# Single edits to a minibinder against a Trinickia DUF3757 protein

The starting design was a 77-residue minibinder modelled against a DUF3757 domain-containing protein from Trinickia.

Target: MPNLNRYVRAVSLLCVIAVGHAEATTLTGIFSGQGRPCWGRLRLTSKTIEWTTPYSACKATAYDVVEQDLKSKAPIASYRLKQRNSACRFPYISVKFDPAYPDYWQLVGYASKKAFEQRKEDGPEQQDQRLECSARKLE

Starting binder: MLNLSAEEKIDIFLDELEELGIKIEGFDRPLGVDELASIVFNEENAKKIREKLSKLKVGESVEIELNGHIITFEKIA

Here is the predicted structure of the unmutated complex.
Amino acid sequence: MPNLNRYVRAVSLLCVIAVGHAEATTLTGIFSGQGRPCWGRLRLTSKTIEWTTPYSACKATAYDVVEQDLKSKAPIASYRLKQRNSACRFPYISVKFDPAYPDYWQLVGYASKKAFEQRKEDGPEQQDQRLECSARKLE
Amino acid sequence: MLNLSAEEKIDIFLDELEELGIKIEGFDRPLGVDELASIVFNEENAKKIREKLSKLKVGESVEIELNGHIITFEKIA
């Protein structure tokens, strides 16, 4: 069975060079996954999330924000997908940034609500129920 | 194993990409496991992919239209 992607790198969120800066109140972007099970893109808008990898195809859908802290040094947002298609393995998705690895963001797909609720636990049982991806933020 | 699963076909294809230093960068729209496996195991598609990927230099990307889907490949090594 394929293991979860172990890349821990994330793309730094760059400051705007223009005269003014806007604080993010909603996370958006296009994220390109590193590592074989993570290849592909996650597309996040203010209204929809879409995530395609070689092994899971999450069609664009509305989401509920179930966790968000975008103002800390380690921004995180977590989403519950509202209309999950059958080829989509992840009813819950997190997008987060670790400043220790500024080149990458981390994308996490949780196979169930229970897997998401156990997201701070890190045993082999929990790791088997999630996909963890390092990703470059393209936009 | 004469009857490969969709996932086994994808594994084989991704192994070949890794040997070439190539990753999949993105898909223009969602593409299910069975659909992707069918695309990459088709002889005409495989020939088209090989031809276009052979011309890539490190750092370059190419979009390839396959069965009405656009898949972006990037040469990373």

The binder's first helix lay across target R36, W39, P54 and Y55, with binder D11, D15 and E18 forming salt bridges to R36. Its first strand ran past target W39, G40, R41 and R43, placing binder F27 against T52 and T53. In the following loop, binder P30 met target E50 and K59, and the second helix reached target P54 and Y55.

Nothing was measured in the laboratory: all structures were computed, and each effect was judged from the predicted interface. Every variant carried one binder edit and was compared with the running best.

## 1. D11L

After D11L, the binder showed a large predicted loss in affinity relative to the running best, the starting design. In the first helix, D11 had formed a salt bridge with target R36 and a hydrogen bond to target Y55. Leucine can form neither, which probably explains why the variant could not be placed reliably on the target.

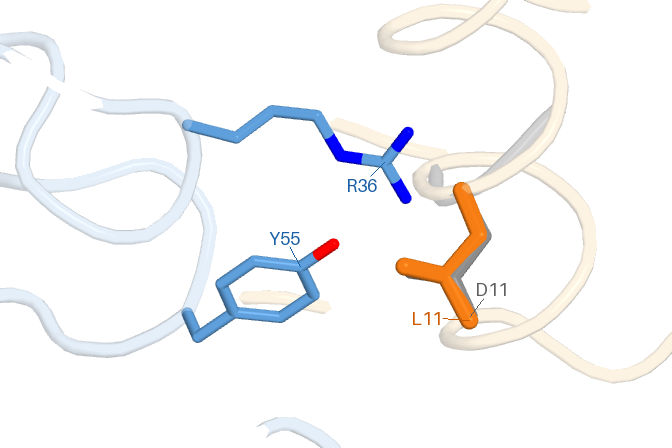
D11L laid onto the earlier design's pose beside target R36 and Y55, with the old side chain gray, the new one orange and target residues blue. The close-ups each come from a single predicted structure, whose polar contacts are dashed; the text goes by what most predictions agree on, which may be fewer bonds.

## 2. F27H

For F27H, the predicted binding outlook was strongly negative. F27, on the first strand, had rested against target G40, T52 and T53 while hydrogen bonding through its backbone to R43. The variant had no dependable bound position, suggesting that histidine's smaller, more polar ring covered this patch poorly.

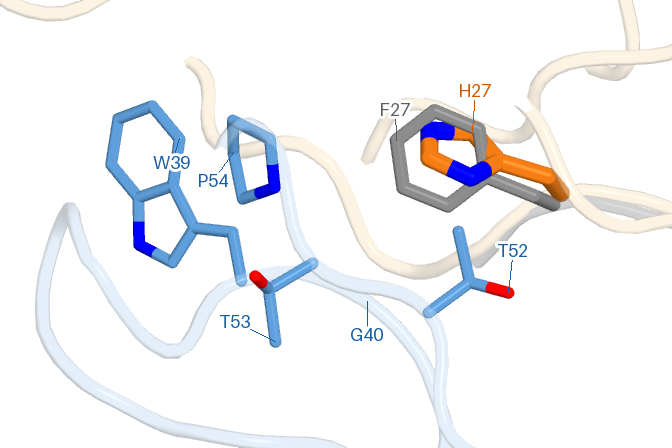
F27H laid onto the earlier design's pose, with target W39, G40, T52, T53 and P54.

## 3. D28V

With D28V included, the binder was expected to track the running best closely. The loop aspartate had only grazed target R43, and valine made no lasting contact. The charge apparently contributed little from this position, and the edit was not kept.

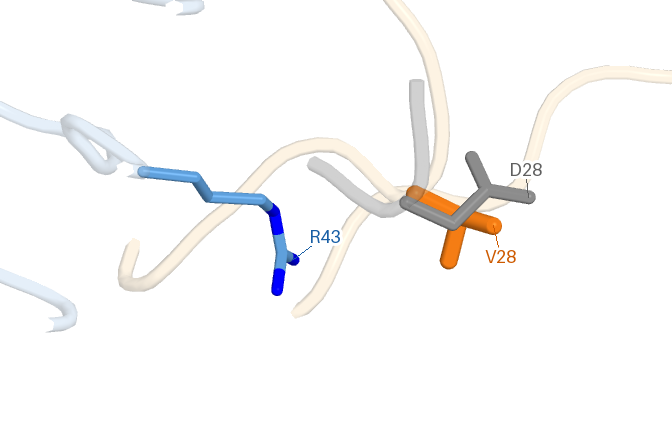
D28V near target R43.

## 4. E16P

E16P left predicted affinity about level with the running best. Neither residue at this first-helix position engaged the target consistently. Proline tends to distort helices, and binder L14 and L17 did lose contact with target Y55 and W39, respectively, but at no evident cost. The edit was not carried forward.

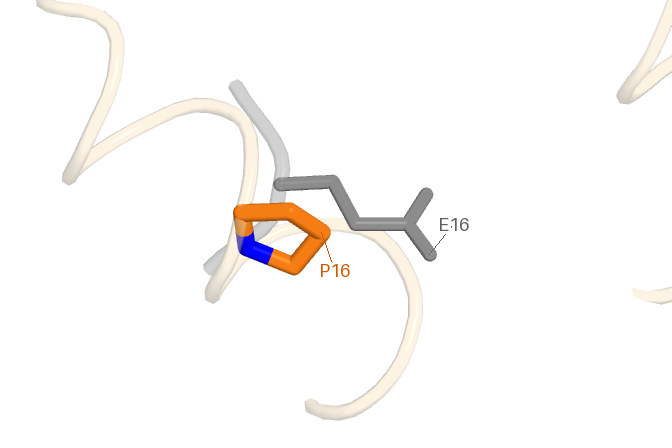
E16P, with no target residue close enough to be drawn.

## 5. I22V

The computed binding outlook for I22V was positive, and the variant became the running best. Isoleucine and valine alike only brushed target W39 from the first strand, so the contacts did not explain the gain. The smaller side chain may have let the strand settle more favorably.

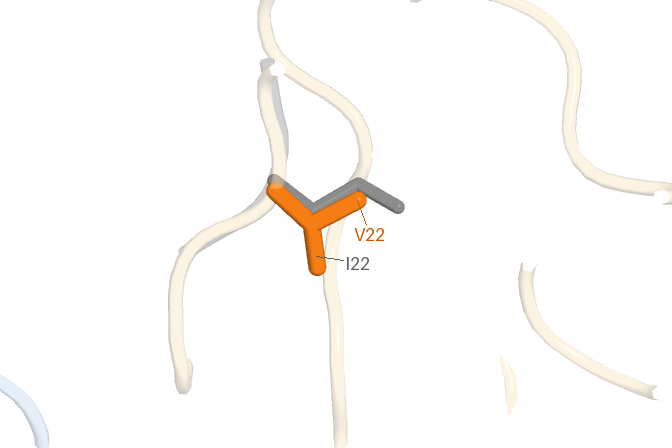
I22V, with no target residue near enough to appear.

## 6. P30W

Carrying P30W, the binder was predicted to fall far short of the running best. The loop proline had lain against target E50 and K59. Tryptophan lay against A57 and K59, with a backbone hydrogen bond to E50 and a hydrogen bond to the backbone of A57. These new interactions may have been outweighed by the loss of proline's rigidity or the difficulty of fitting a bulky ring.

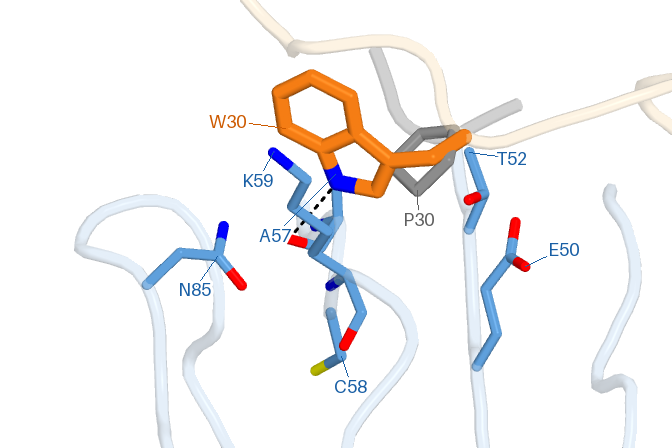
P30W among target E50, T52, A57, C58, K59 and N85.

## 7. L14F

L14F brought a steep drop in predicted affinity. From the first helix, L14 had nestled among target R36, W39, P54 and Y55, whereas the variant's placement was uncertain. Phenylalanine is also hydrophobic, so its larger, flatter shape was the likely problem.

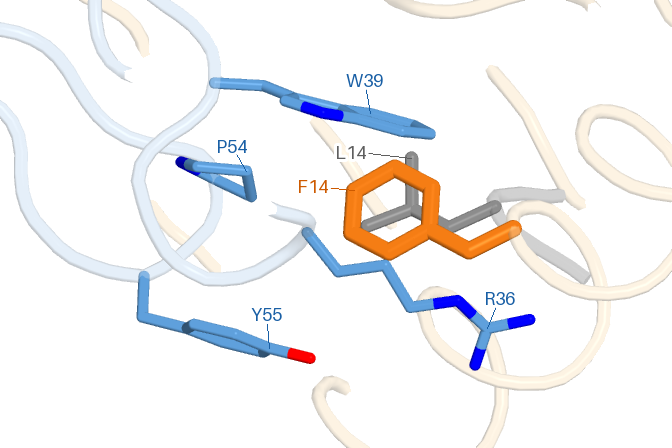
L14F with target R36, W39, P54 and Y55.

## 8. L36Y

The modelled outlook for binding with L36Y was sharply unfavorable. Tyrosine retained the second-helix leucine's contact with target P54, but the interface shifted elsewhere. Binder E25 exchanged a backbone hydrogen bond with target S32 for one with R41, binder F27 lost target G40, and binder P30 gained target A57. The larger side chain may have pushed the neighboring strand out of position.

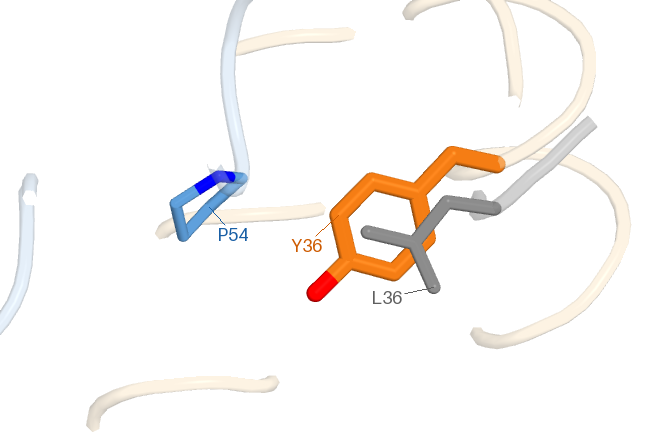
L36Y beside target P54.

## 9. L14Q

With L14Q present, the binder was expected to underperform the running best by a wide margin. No reliable complex emerged once polar glutamine replaced the leucine lying among target R36, W39, P54 and Y55. Together with L14F, this suggested that the site required both a nonpolar side chain and a shape close to leucine's.

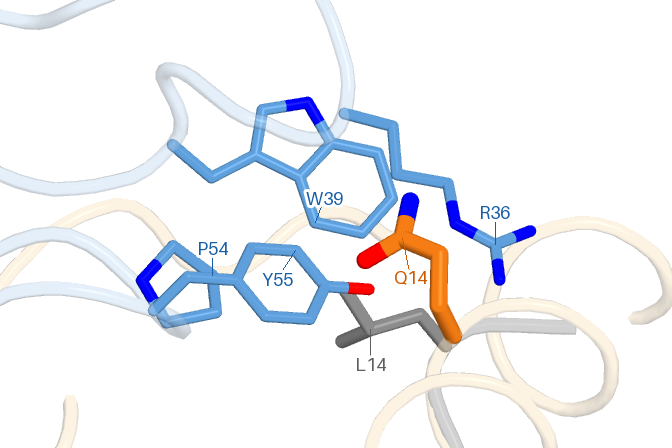
L14Q laid onto the earlier design's pose, with target R36, W39, P54 and Y55.

## 10. I10M

After I10M, the binder gained predicted affinity, and the edit joined I22V in the running best. In the first helix, methionine contacted target P54 and Y55, as isoleucine had by this stage. Its flexible, unbranched chain may have fitted those rings better.

Elsewhere, target R136 lost both its salt bridge with binder E74 and its potentially repulsive proximity to binder K23. The backbone hydrogen bond between binder E25 and target S32 also disappeared.

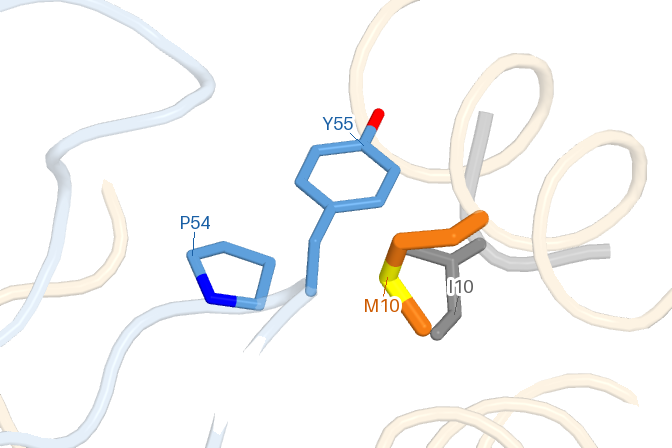
I10M next to target P54 and Y55.

## 11. I24P

For I24P, the binding forecast was strongly negative. Proline still touched target W39, as isoleucine had, and binder E25 gained a backbone hydrogen bond to target R41. However, binder E18, F27 and L36 lost packing against target R36, T53 and P54, respectively. Proline lacks an amide hydrogen and restricts the backbone, so it plausibly distorted the first strand.

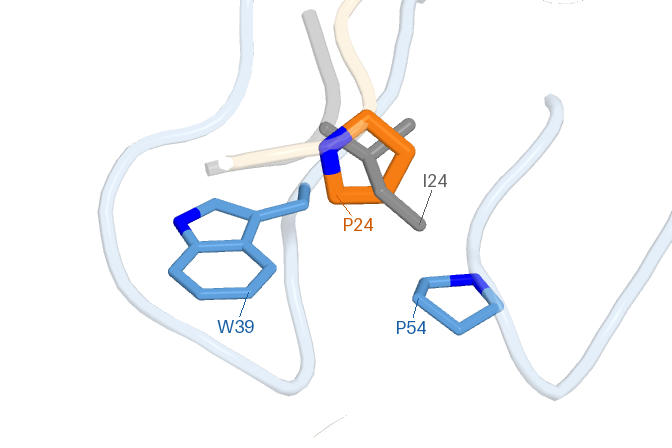
I24P with target W39 and P54.

## 12. G26E

With G26E included, the binder was predicted to outbind the running best, which it replaced. The first-strand glycine had made only glancing contact with target G40 and R41. Glutamate lay along R41 and formed salt bridges with R41 and R43, while binder F27 gained contact with target P54. The improvement probably came from placing a negative charge within reach of these neighboring arginines.

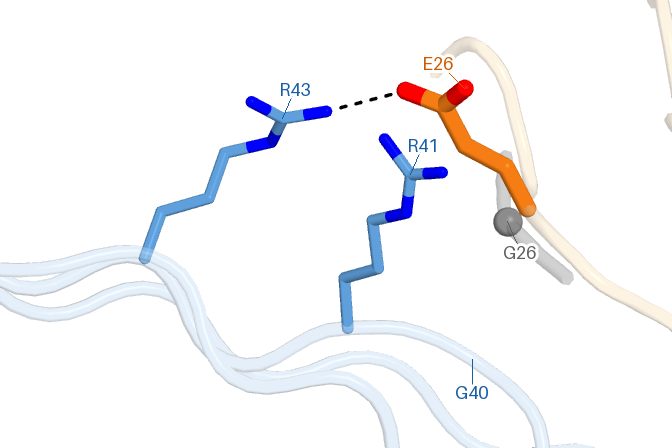
G26E with target G40, R41 and R43.

## 13. E74K

E74K produced a large loss in computed affinity, and the variant could not be positioned with confidence. E74, on the third strand, had no persistent target contact in the running best, so no broken interaction accounted for the result. The charge reversal may have introduced repulsion from target R136, its earlier partner, or disturbed the binder's own fold.

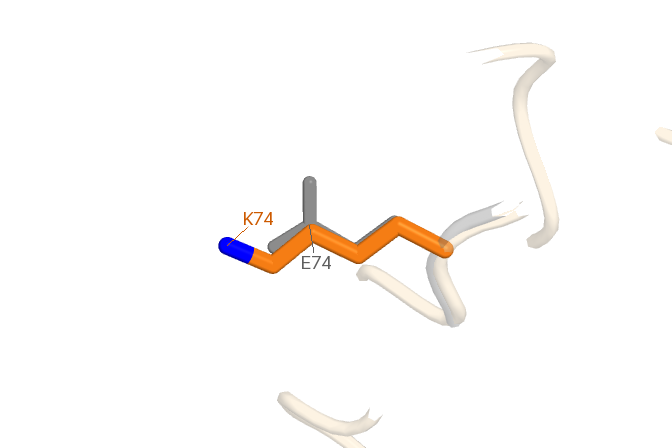
E74K laid onto the earlier design's pose, with no target residue close enough to be drawn.

## 14. V58I

The predicted binding outlook for V58I was neutral. Neither side chain at this loop position held a contact with the target, consistent with a conservative exchange outside the interface. Valine was retained.

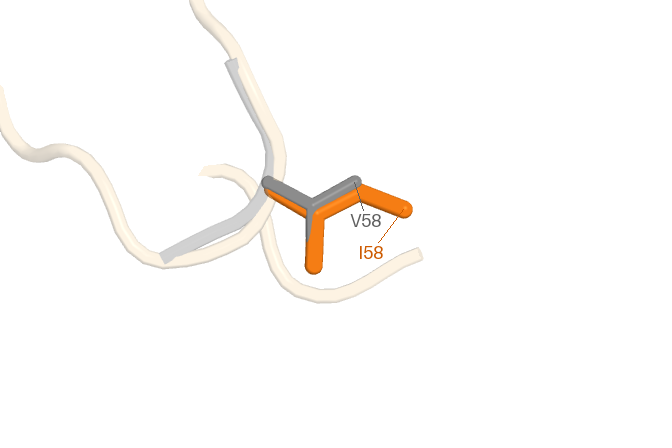
V58I, with no target residue within drawing distance.

## 15. R29T

Carrying R29T, the binder was expected to underperform the running best. Neither arginine nor threonine engaged the target steadily from this loop, and binder E7 even gained contact with target Y55. The contacts left the decline unexplained, although arginine may have supported the loop leading into binder P30.

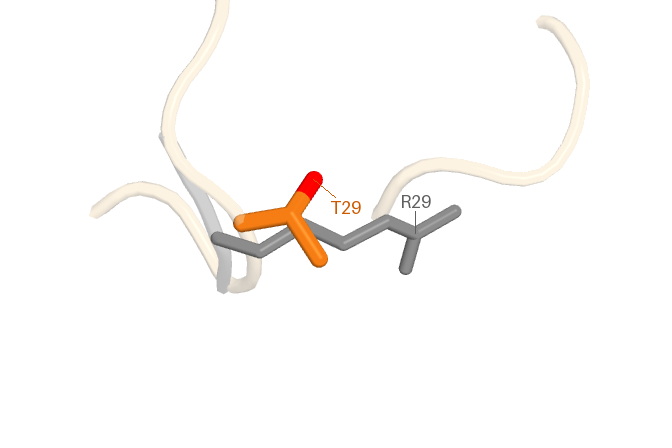
R29T, with no target residue near enough to be shown.

## 16. N3G

After N3G, predicted affinity remained on a par with the running best. This loop position near the binder's N-terminus made no sustained target contact before or after the edit, so removing the side chain apparently mattered little. The edit was not adopted.

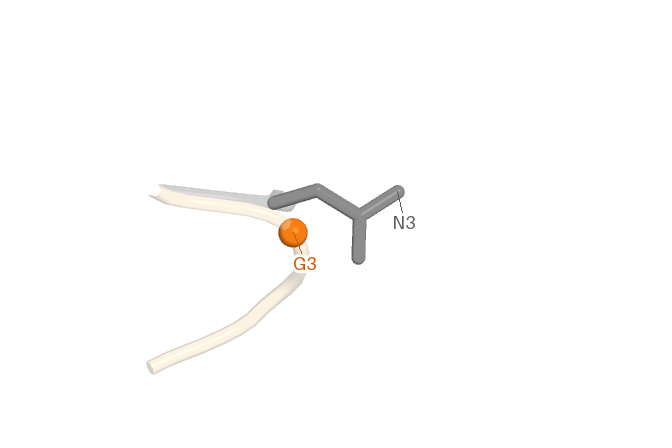
N3G, with no target residue close enough to appear.

## 17. V22W

For V22W, the computed binding outlook was strongly negative. Valine had only skimmed target W39, and with tryptophan the binder found no trustworthy placement. Since valine had also outperformed isoleucine, this first-strand position appeared to favor a small side chain, perhaps because of limited room within the binder.

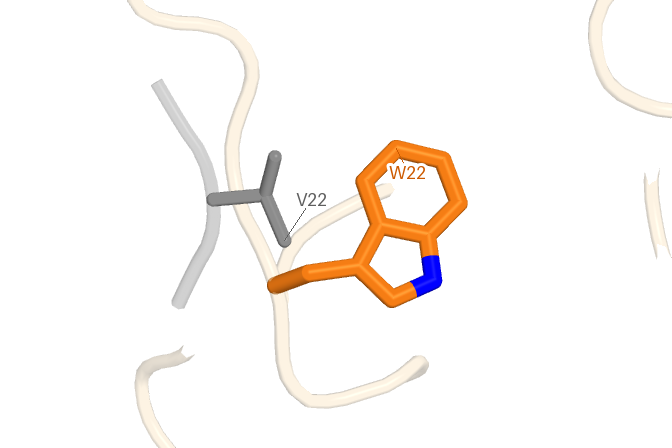
V22W, with no target residue close enough to be drawn.

## The resulting design

The best design overall combined I22V, I10M and G26E. Its interface was modelled with confidence, and it was predicted to bind far better than the starting design.

Final binder: MLNLSAEEKMDIFLDELEELGVKIEEFDRPLGVDELASIVFNEENAKKIREKLSKLKVGESVEIELNGHIITFEKIA

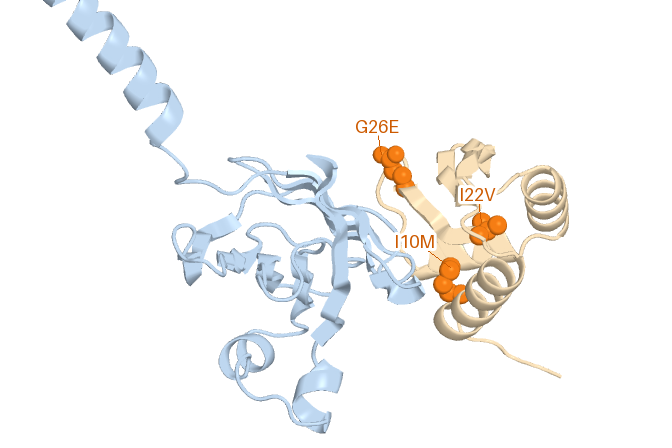
The whole final complex, with the target pale blue, the binder pale orange and the side chains that differ from the start as orange spheres.

## What the predictions favored at this target

The predictions favored closely fitted nonpolar side chains over target W39, P54 and Y55. Leucine was preferred at binder position 14 and methionine at 10, with L17, I24, V33 and L36 extending the coverage. Binder F27 covered target G40, T52, T53 and P54, and compact, rigid P30 suited the surface at target E50 and K59.

Around this patch, the predictions favored acidic residues facing the target's arginines. In the final model, binder D15 and E18 paired with target R36, E25 with R41, E26 with R41 and R43, and E7 with R89. Of these pairings, only those of E26 were tested by a direct edit. Binder D11 retained its hydrogen bond to target Y55, though not its original salt bridge.

The predictions disfavored larger aromatic side chains at binder positions 14, 22, 30 and 36, more polar replacements at 14 and 27, leucine at 11 and proline at 24. They also favored leaving binder R29 and E74 in place and keeping position 22 small, even though none of these held a firm contact with the target in the final model.